The target is a Rap1a immunity protein domain-containing protein from unclassified Sphingomonas.

Target sequence: MHRIFAVFCLSLSVPAAGQAARTFPILRAGQPVVCADLNDGDQDLREVMRQWIIGFWSGMNVGERAQAGSVGRNTSASGVFGEIALFCKSHPSMLIDQATFAVRERMRKAGN

Starting nanobody, numbered sequentially along the chain: EVQLVESGGGLVQAGGSLRLSCVASGIGASTNHMAWYRQPPGNERDWVATITSKNAYYADSVKGRFTVSRDNAKNTLYLQMNSLEPEDTATYYCWDKLKNIWGQGTLVTVSS

Backbone model:
């Protein structure tokens, strides 16, 4: 007497590319912080944001190591913060992860 | 420990107005790093408005209809919501971004 186990594999068929934007949770409990806080925010909040920015940027460089390089070789951490802060002045309502990514992509395209 | 309590939610007709309050209490309570978020039924929490030391910033969907303000003496953050639409139906939360503390939320239902 053999039992037939019907194993229902519920595969998550979520397409990877081109899907509706999903905000990755990025500061403490995972809620996004807006770009404006980098310039206008409380001093302690801005320091937390700067540390997060370095981690996010460095993590992307580590993940792209096989693609022959890191973004920001010709600048410093202070240079990165300055570029993102400038970007945030014209995009204050953009989420900081999106702004950081956009500035990093801009530097890549400029050969930095 | 800081606690946040939202109030002022309720049922309102489209085109109507509501004023939400968020009272921050406890040692270290401050409005200097707070924001408004909302969670529509069945959806993720979305950023609504932030007030900084210099400016107020708004999500595009509420710009021109909502106004964030504060009373530092009362440690209270306000959200004036005008020209309400059914899409504004959500639980509204205040968030202390630095301390990573959320209020319990206040429900706003906008009927057509």
């Amino acid at each position: 007497m053999h039992r037939i186990f019907a194993v229902f594999c519920l595969s998550l068929s979520v397409p990877a590319a081109g899907q509706a934007a999903r905000t990755f949770p990025i500061l403490r409990a995972g809620q996004p912080v807006v770009c404006a806080d980098l310039n206008d925010g409380d001093q302690d909040l801005r320091e937390v944001m700067r540390q997060w920015i370095i981690g996010f940027w460095s993590g992307m460089n580590v993940g792209e190591r096989a693609q022959a390089g890191s973004v920001g070789r010709n600048t410093s951490a202070s240079g990165v913060f300055g570029e993102i802060a400038l970007f945030c002045k014209s995009h204050p309502s953009m989420l900081i992860d999106q702004a950081t990514f956009a500035v990093r992509e801009r530097m890549r395209k400029a050969g930095n | 420990e800081v606690q946040l309590v939202e109030s002022g939610g309720g049922l309102v007709q489209a085109g109507g107005s509501l004023r939400l309050s968020c009272v921050a209490s406890g040692i270290g309570a401050s409005t200097n790093h707070m924001a408004w978020y909302r969670q529509p039924p069945g959806n993720e929490r979305d950023w609504v408005a932030t007030i900084t030391s210099k400016n107020a910033y708004y999500a595009d969907s509420v710009k021109g209809r909502f106004t964030v303000s504060r009373d530092n003496a009362k440690n209270t953050l306000y959200l004036q919501m005008n020209s309400l639409e059914p899409e504004d139906t959500a639980t509204y939360y205040c968030w202390d971004k630095l301390k990573n503390i959320w209020g319990q939320g206040t429900l706003v239902t906008v009927s057509s």

Every structure and effect described here comes from computer prediction rather than measurement.

## Mutant 1: T52A, W95Y

The T52A, W95Y mutant ranks better than the starting nanobody and becomes the working design. A52 rests against target D40 as threonine did, while Y95 only grazes target Q31, where tryptophan lay against both Q31 and V33. The binder shifts, and the backbone of its CDR2 residues S53, K54 and N55 gains hydrogen bonds to D40. That may explain the gain, though neither substitution can take sole credit.

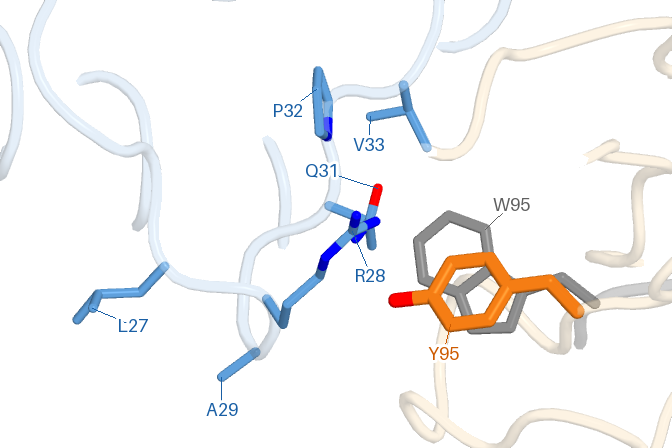
W95Y, with the old side chain gray, the new one orange, and target residues including Q31, P32 and V33 blue. In every panel, a dashed line is a polar contact in that particular model; only those that persist from model to model count as bonds in the text.

## Mutant 2: Y57S, L98V

Combining Y57S with L98V gives a far poorer predicted binder, so both are dropped. Y57 in CDR2 covered target A36 and P92 and hydrogen-bonded to D40, while L98 in CDR3 met target D44 and V48. The mutant cannot be placed reliably, but serine would plausibly leave bare much of the surface that the ring covered.

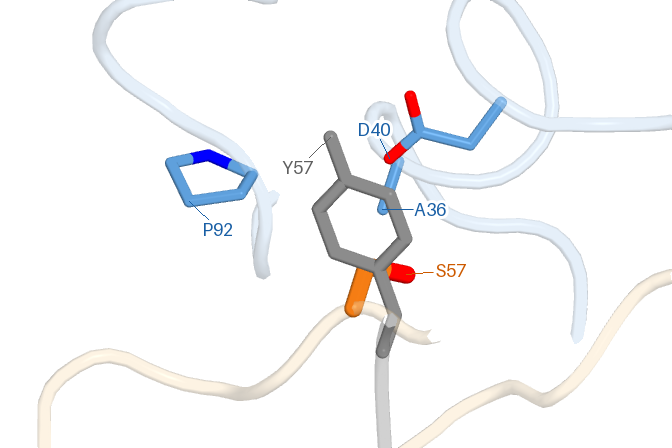
Y57S beside target A36, D40 and P92.

## Mutant 3: M34V, A52T

The calculation favors M34V with A52T, and both are carried forward. The restored threonine hydrogen-bonds to target D40, which alanine's side chain cannot do, and binder H33 gains a hydrogen bond to target D42. The three backbone bonds from mutant 1 disappear. Binder position 34 has no stable target contact before or after, so any contribution from it is presumably indirect.

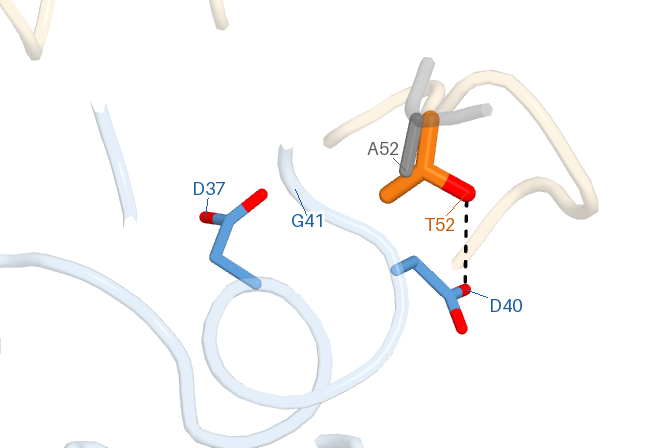
A52T near target D37, D40 and G41.

## Mutant 4: S30N, T31I, L98V

Together, S30N, T31I and L98V outperform the working design in silico, and all three are kept. The shorter V98 stays against target D44 and trades V48 for L45, a suitable hydrophobic partner. In CDR1, N30 brushes target D42 and I31 makes no lasting contact. Since L98V is tolerated here, Y57S looks the likelier problem in mutant 2, although the backgrounds differ.

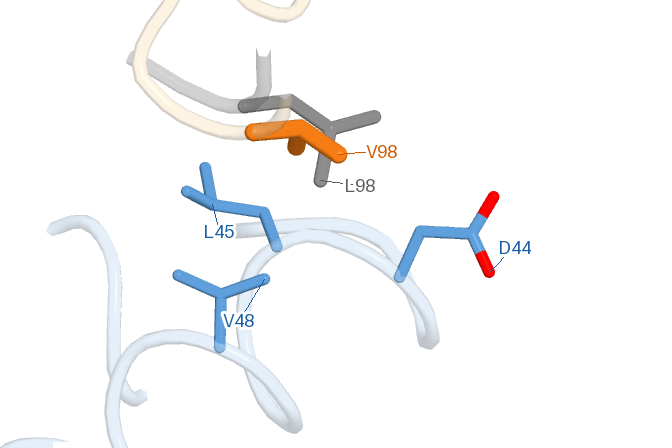
L98V with target D44, L45 and V48.

## Mutant 5: K97T, N100V

With K97T and N100V, the design ranks far worse, and neither is kept. K97 formed a salt bridge with target D37 and laid its long chain along V33 and L45, whereas N100 only skimmed target G30. No trustworthy complex emerges, but losing the lysine is the more plausible cause, since threonine has neither its charge nor its reach.

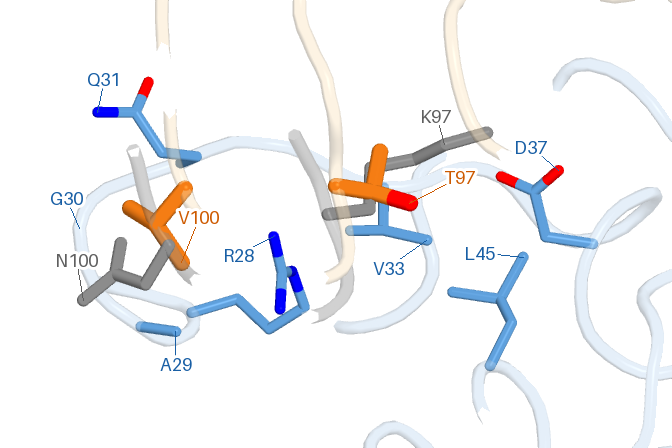
K97T and N100V among target residues including G30, V33, D37 and L45.

## Mutant 6: T52K, K97E

The pair T52K and K97E is strongly disfavored by the calculation, leaving the working design unchanged. The new binding geometry is uncertain, so the old contacts are the only guide. Glutamate would face target D37 with a like charge, and lysine may be too long for threonine's spot against target D40, despite the attractive charge.

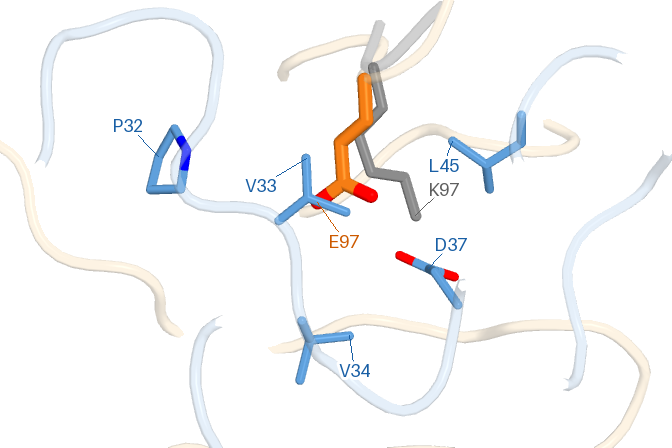
K97E laid onto the earlier design's pose, near target V33, D37 and L45.

## Mutant 7: T52Y, V98Y

Introducing T52Y and V98Y makes a much poorer predicted binder, which is set aside. Two compact side chains, one against target D40 and the other against target D44 and L45, become large rings. Crowding is a reasonable guess, though there is no dependable structure of the complex to check it against.

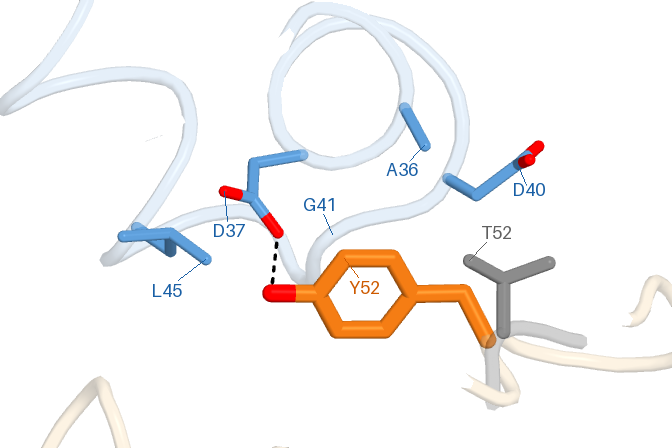
T52Y with target residues including D37, D40 and G41.

## Mutant 8: H33L, Y57P, Y58W

The H33L, Y57P, Y58W mutant underperforms in silico and is discarded. L33 still contacts target D42 but cannot hydrogen-bond as histidine did. P57 keeps contact with target A36 and P92 and adds S93, which W58 hardly reaches, like the tyrosine before it. Binder T52 and Y95 also lose their hydrogen bonds, and new ones from N30 and S53 apparently do not compensate.

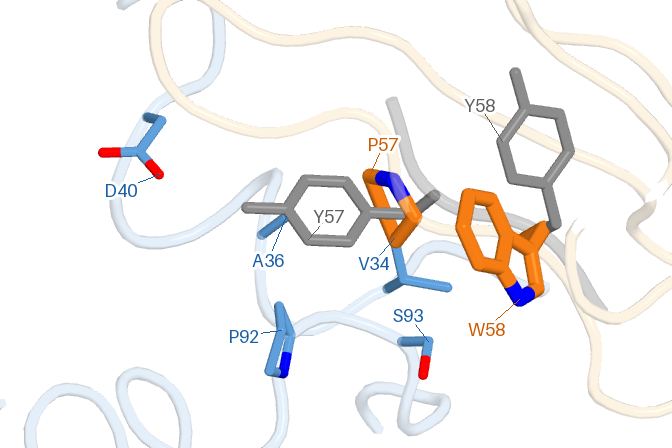
Y57P and Y58W near target residues including A36, P92 and S93.

## Mutant 9: H33D, T52Y, N100S

Making H33D, T52Y and N100S together ranks far worse, so the working design stands. D33 puts a negative charge near target D42, replacing a hydrogen bond with probable repulsion. The binder moves, with Y52 hydrogen-bonding to target D37, while W47 and T50 lose contact with target L95 and V34, respectively. S100 gives up only a marginal contact with target G30.

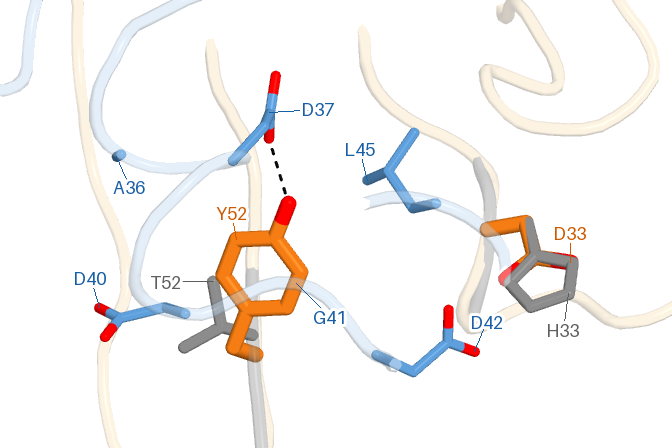
T52Y and H33D near target D37, D40 and D42, with the old binder laid onto the new pose.

## Mutant 10: N30Q, K97G

The calculation disfavors N30Q with K97G, and neither goes forward. Glycine removes the salt bridge to target D37 and leaves only glancing contacts with Q31, L45 and V48. Q30 loses a light contact with target D42, and the hydrogen bonds from binder H33 and T52 vanish too. This fits a role for K97 in steadying the wider interface.

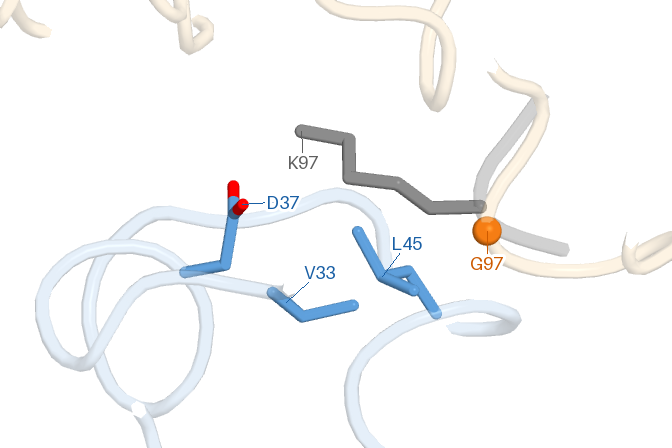
K97G opposite target V33, D37 and L45.

## Mutant 11: T52N, K54R

T52N plus K54R underperforms in silico by a wide margin and is not retained. Both substitutions look mild, yet CDR2 largely lets go of target D40: N52 scarcely meets it, R54 loses lysine's contact, and S53 no longer bonds to its backbone. Shape seems to matter here beyond polarity or charge.

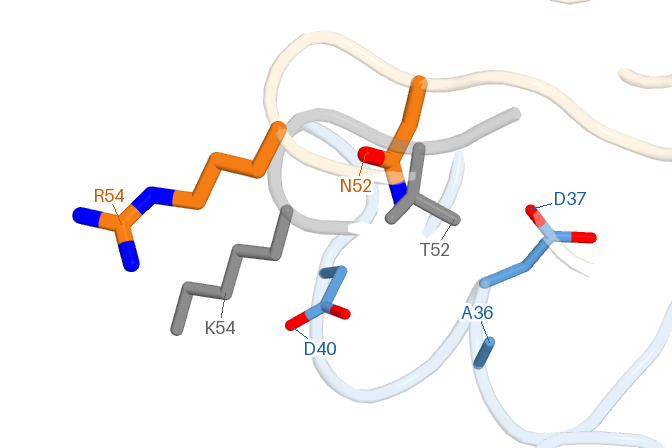
T52N and K54R alongside target A36, D37 and D40.

## Mutant 12: H33A, N100T

The mutant carrying H33A and N100T is a poorer predicted binder and is dropped. A33 contacts target L45 but gives up histidine's hydrogen bond to D42, and binder T52 and S53 lose theirs to target D40. Position 100 had little contact to lose, making H33A the likelier cause.

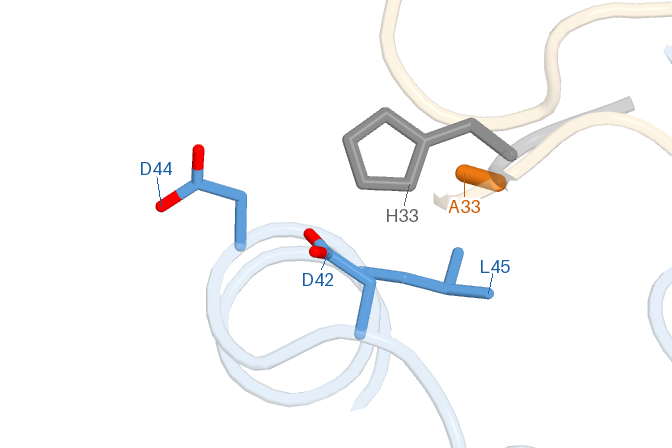
H33A near target D42, D44 and L45.

## Mutant 13: K54H, Y95S

K54H with Y95S ranks far worse, so neither is adopted. H54 still lies against target D40, although neighboring binder S53 loses its hydrogen bond there. In the working design, Y95 rests on target G30 and hydrogen-bonds to its backbone. Serine makes no stable contact, presumably because its hydroxyl cannot span the gap.

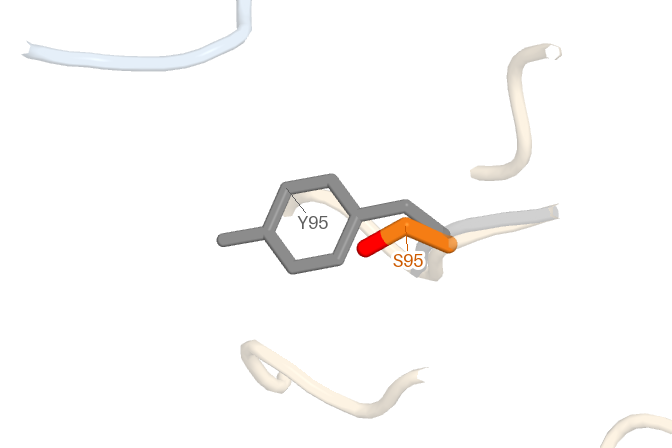
Y95S, with the old binder laid onto the new pose and no target residue close enough to draw.

## Mutant 14: H33N, Y95T, V98I

The calculation strongly disfavors the combination of H33N, Y95T and V98I, and the working design stays. I98 preserves valine's contacts, which points toward the other two substitutions. N33 only brushes target D42 and L45, and T95 meets target Q31 instead of G30. Both are polar, yet neither reproduces the hydrogen bond it replaces.

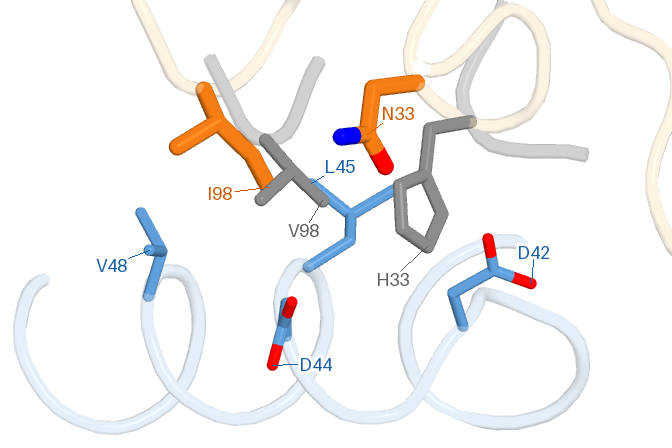
V98I and H33N with target D42, D44, L45 and V48.

## Mutant 15: Y57V, Y58W, V98T

Y57V, Y58W and V98T yield a far poorer predicted binder, and none is kept. V57 still contacts target A36 and P92, and W58 remains peripheral. T98, shaped like valine but polar, leaves target D44 and L45. The binder shifts, and its H33 switches from target D42 to D37. Lost hydrophobic contact at position 98 may contribute, but the effects cannot be separated.

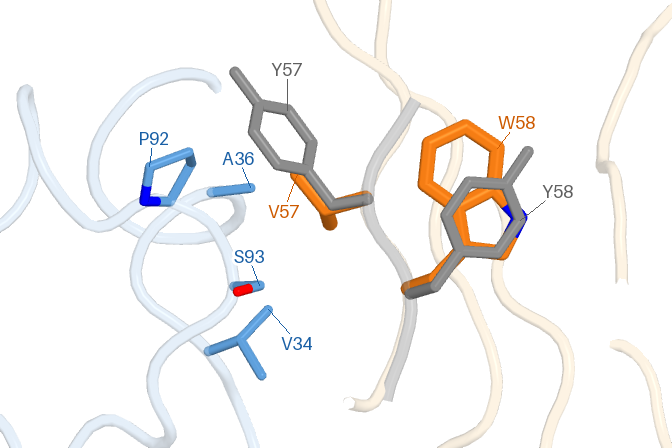
Y57V and Y58W near target V34, A36, P92 and S93, with the old binder laid onto the new pose.

## Mutant 16: N30H, H33K

Pairing N30H with H33K underperforms heavily in silico, and both are discarded. K33 gains a salt bridge to target D44 but loses histidine's hydrogen bond to D42, while H30 has no lasting contact. Binder T52, S53 and Y95 lose their hydrogen bonds as well. One new charge pair apparently cannot replace that network.

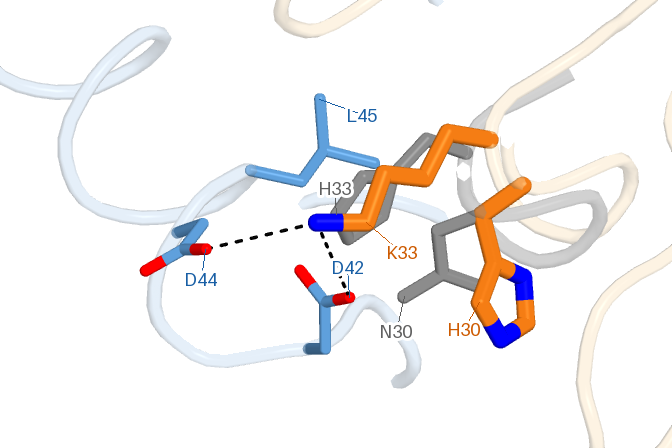
H33K and N30H beside target D42, D44 and L45.

## What the predictions favor

The best design is mutant 4, which carries S30N, T31I, M34V, W95Y and L98V relative to the start. It ranks far better than the starting nanobody, and its interface is predicted with confidence.

Final sequence: EVQLVESGGGLVQAGGSLRLSCVASGIGANINHVAWYRQPPGNERDWVATITSKNAYYADSVKGRFTVSRDNAKNTLYLQMNSLEPEDTATYYCYDKVKNIWGQGTLVTVSS

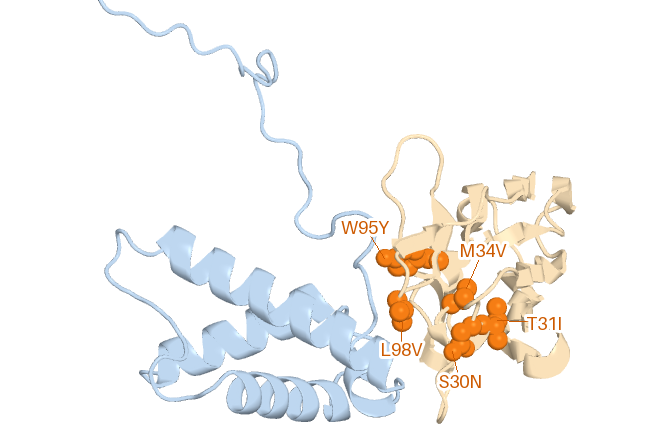
The final complex, with the target pale blue, the binder pale orange, and side chains that differ from the start as orange spheres.

Every mutant combines substitutions, so preferences at single positions are inferences. The predictions favor a well-fitted partner for each of three target aspartates: lysine at binder position 97 for D37, histidine at 33 for D42, and a small residue at 52, preferably threonine, for D40, supported by binder S53 and K54.

Around these, they favor tyrosine at 95 to reach the backbone of target G30, tyrosine at 57 to cover target A36 and P92, and a compact hydrophobic residue such as valine at 98 against target L45. Framework Y37 meets target P32, and W47 meets target V34, S93 and L95, though neither binder position is varied.

The predictions disfavor mutants with acidic residues facing the aspartates, bulk at 52, or shortened side chains at 57, 95 or 97. Adding positive charge is not enough either: on this acidic surface, the favored designs preserve fit and hydrogen bonding.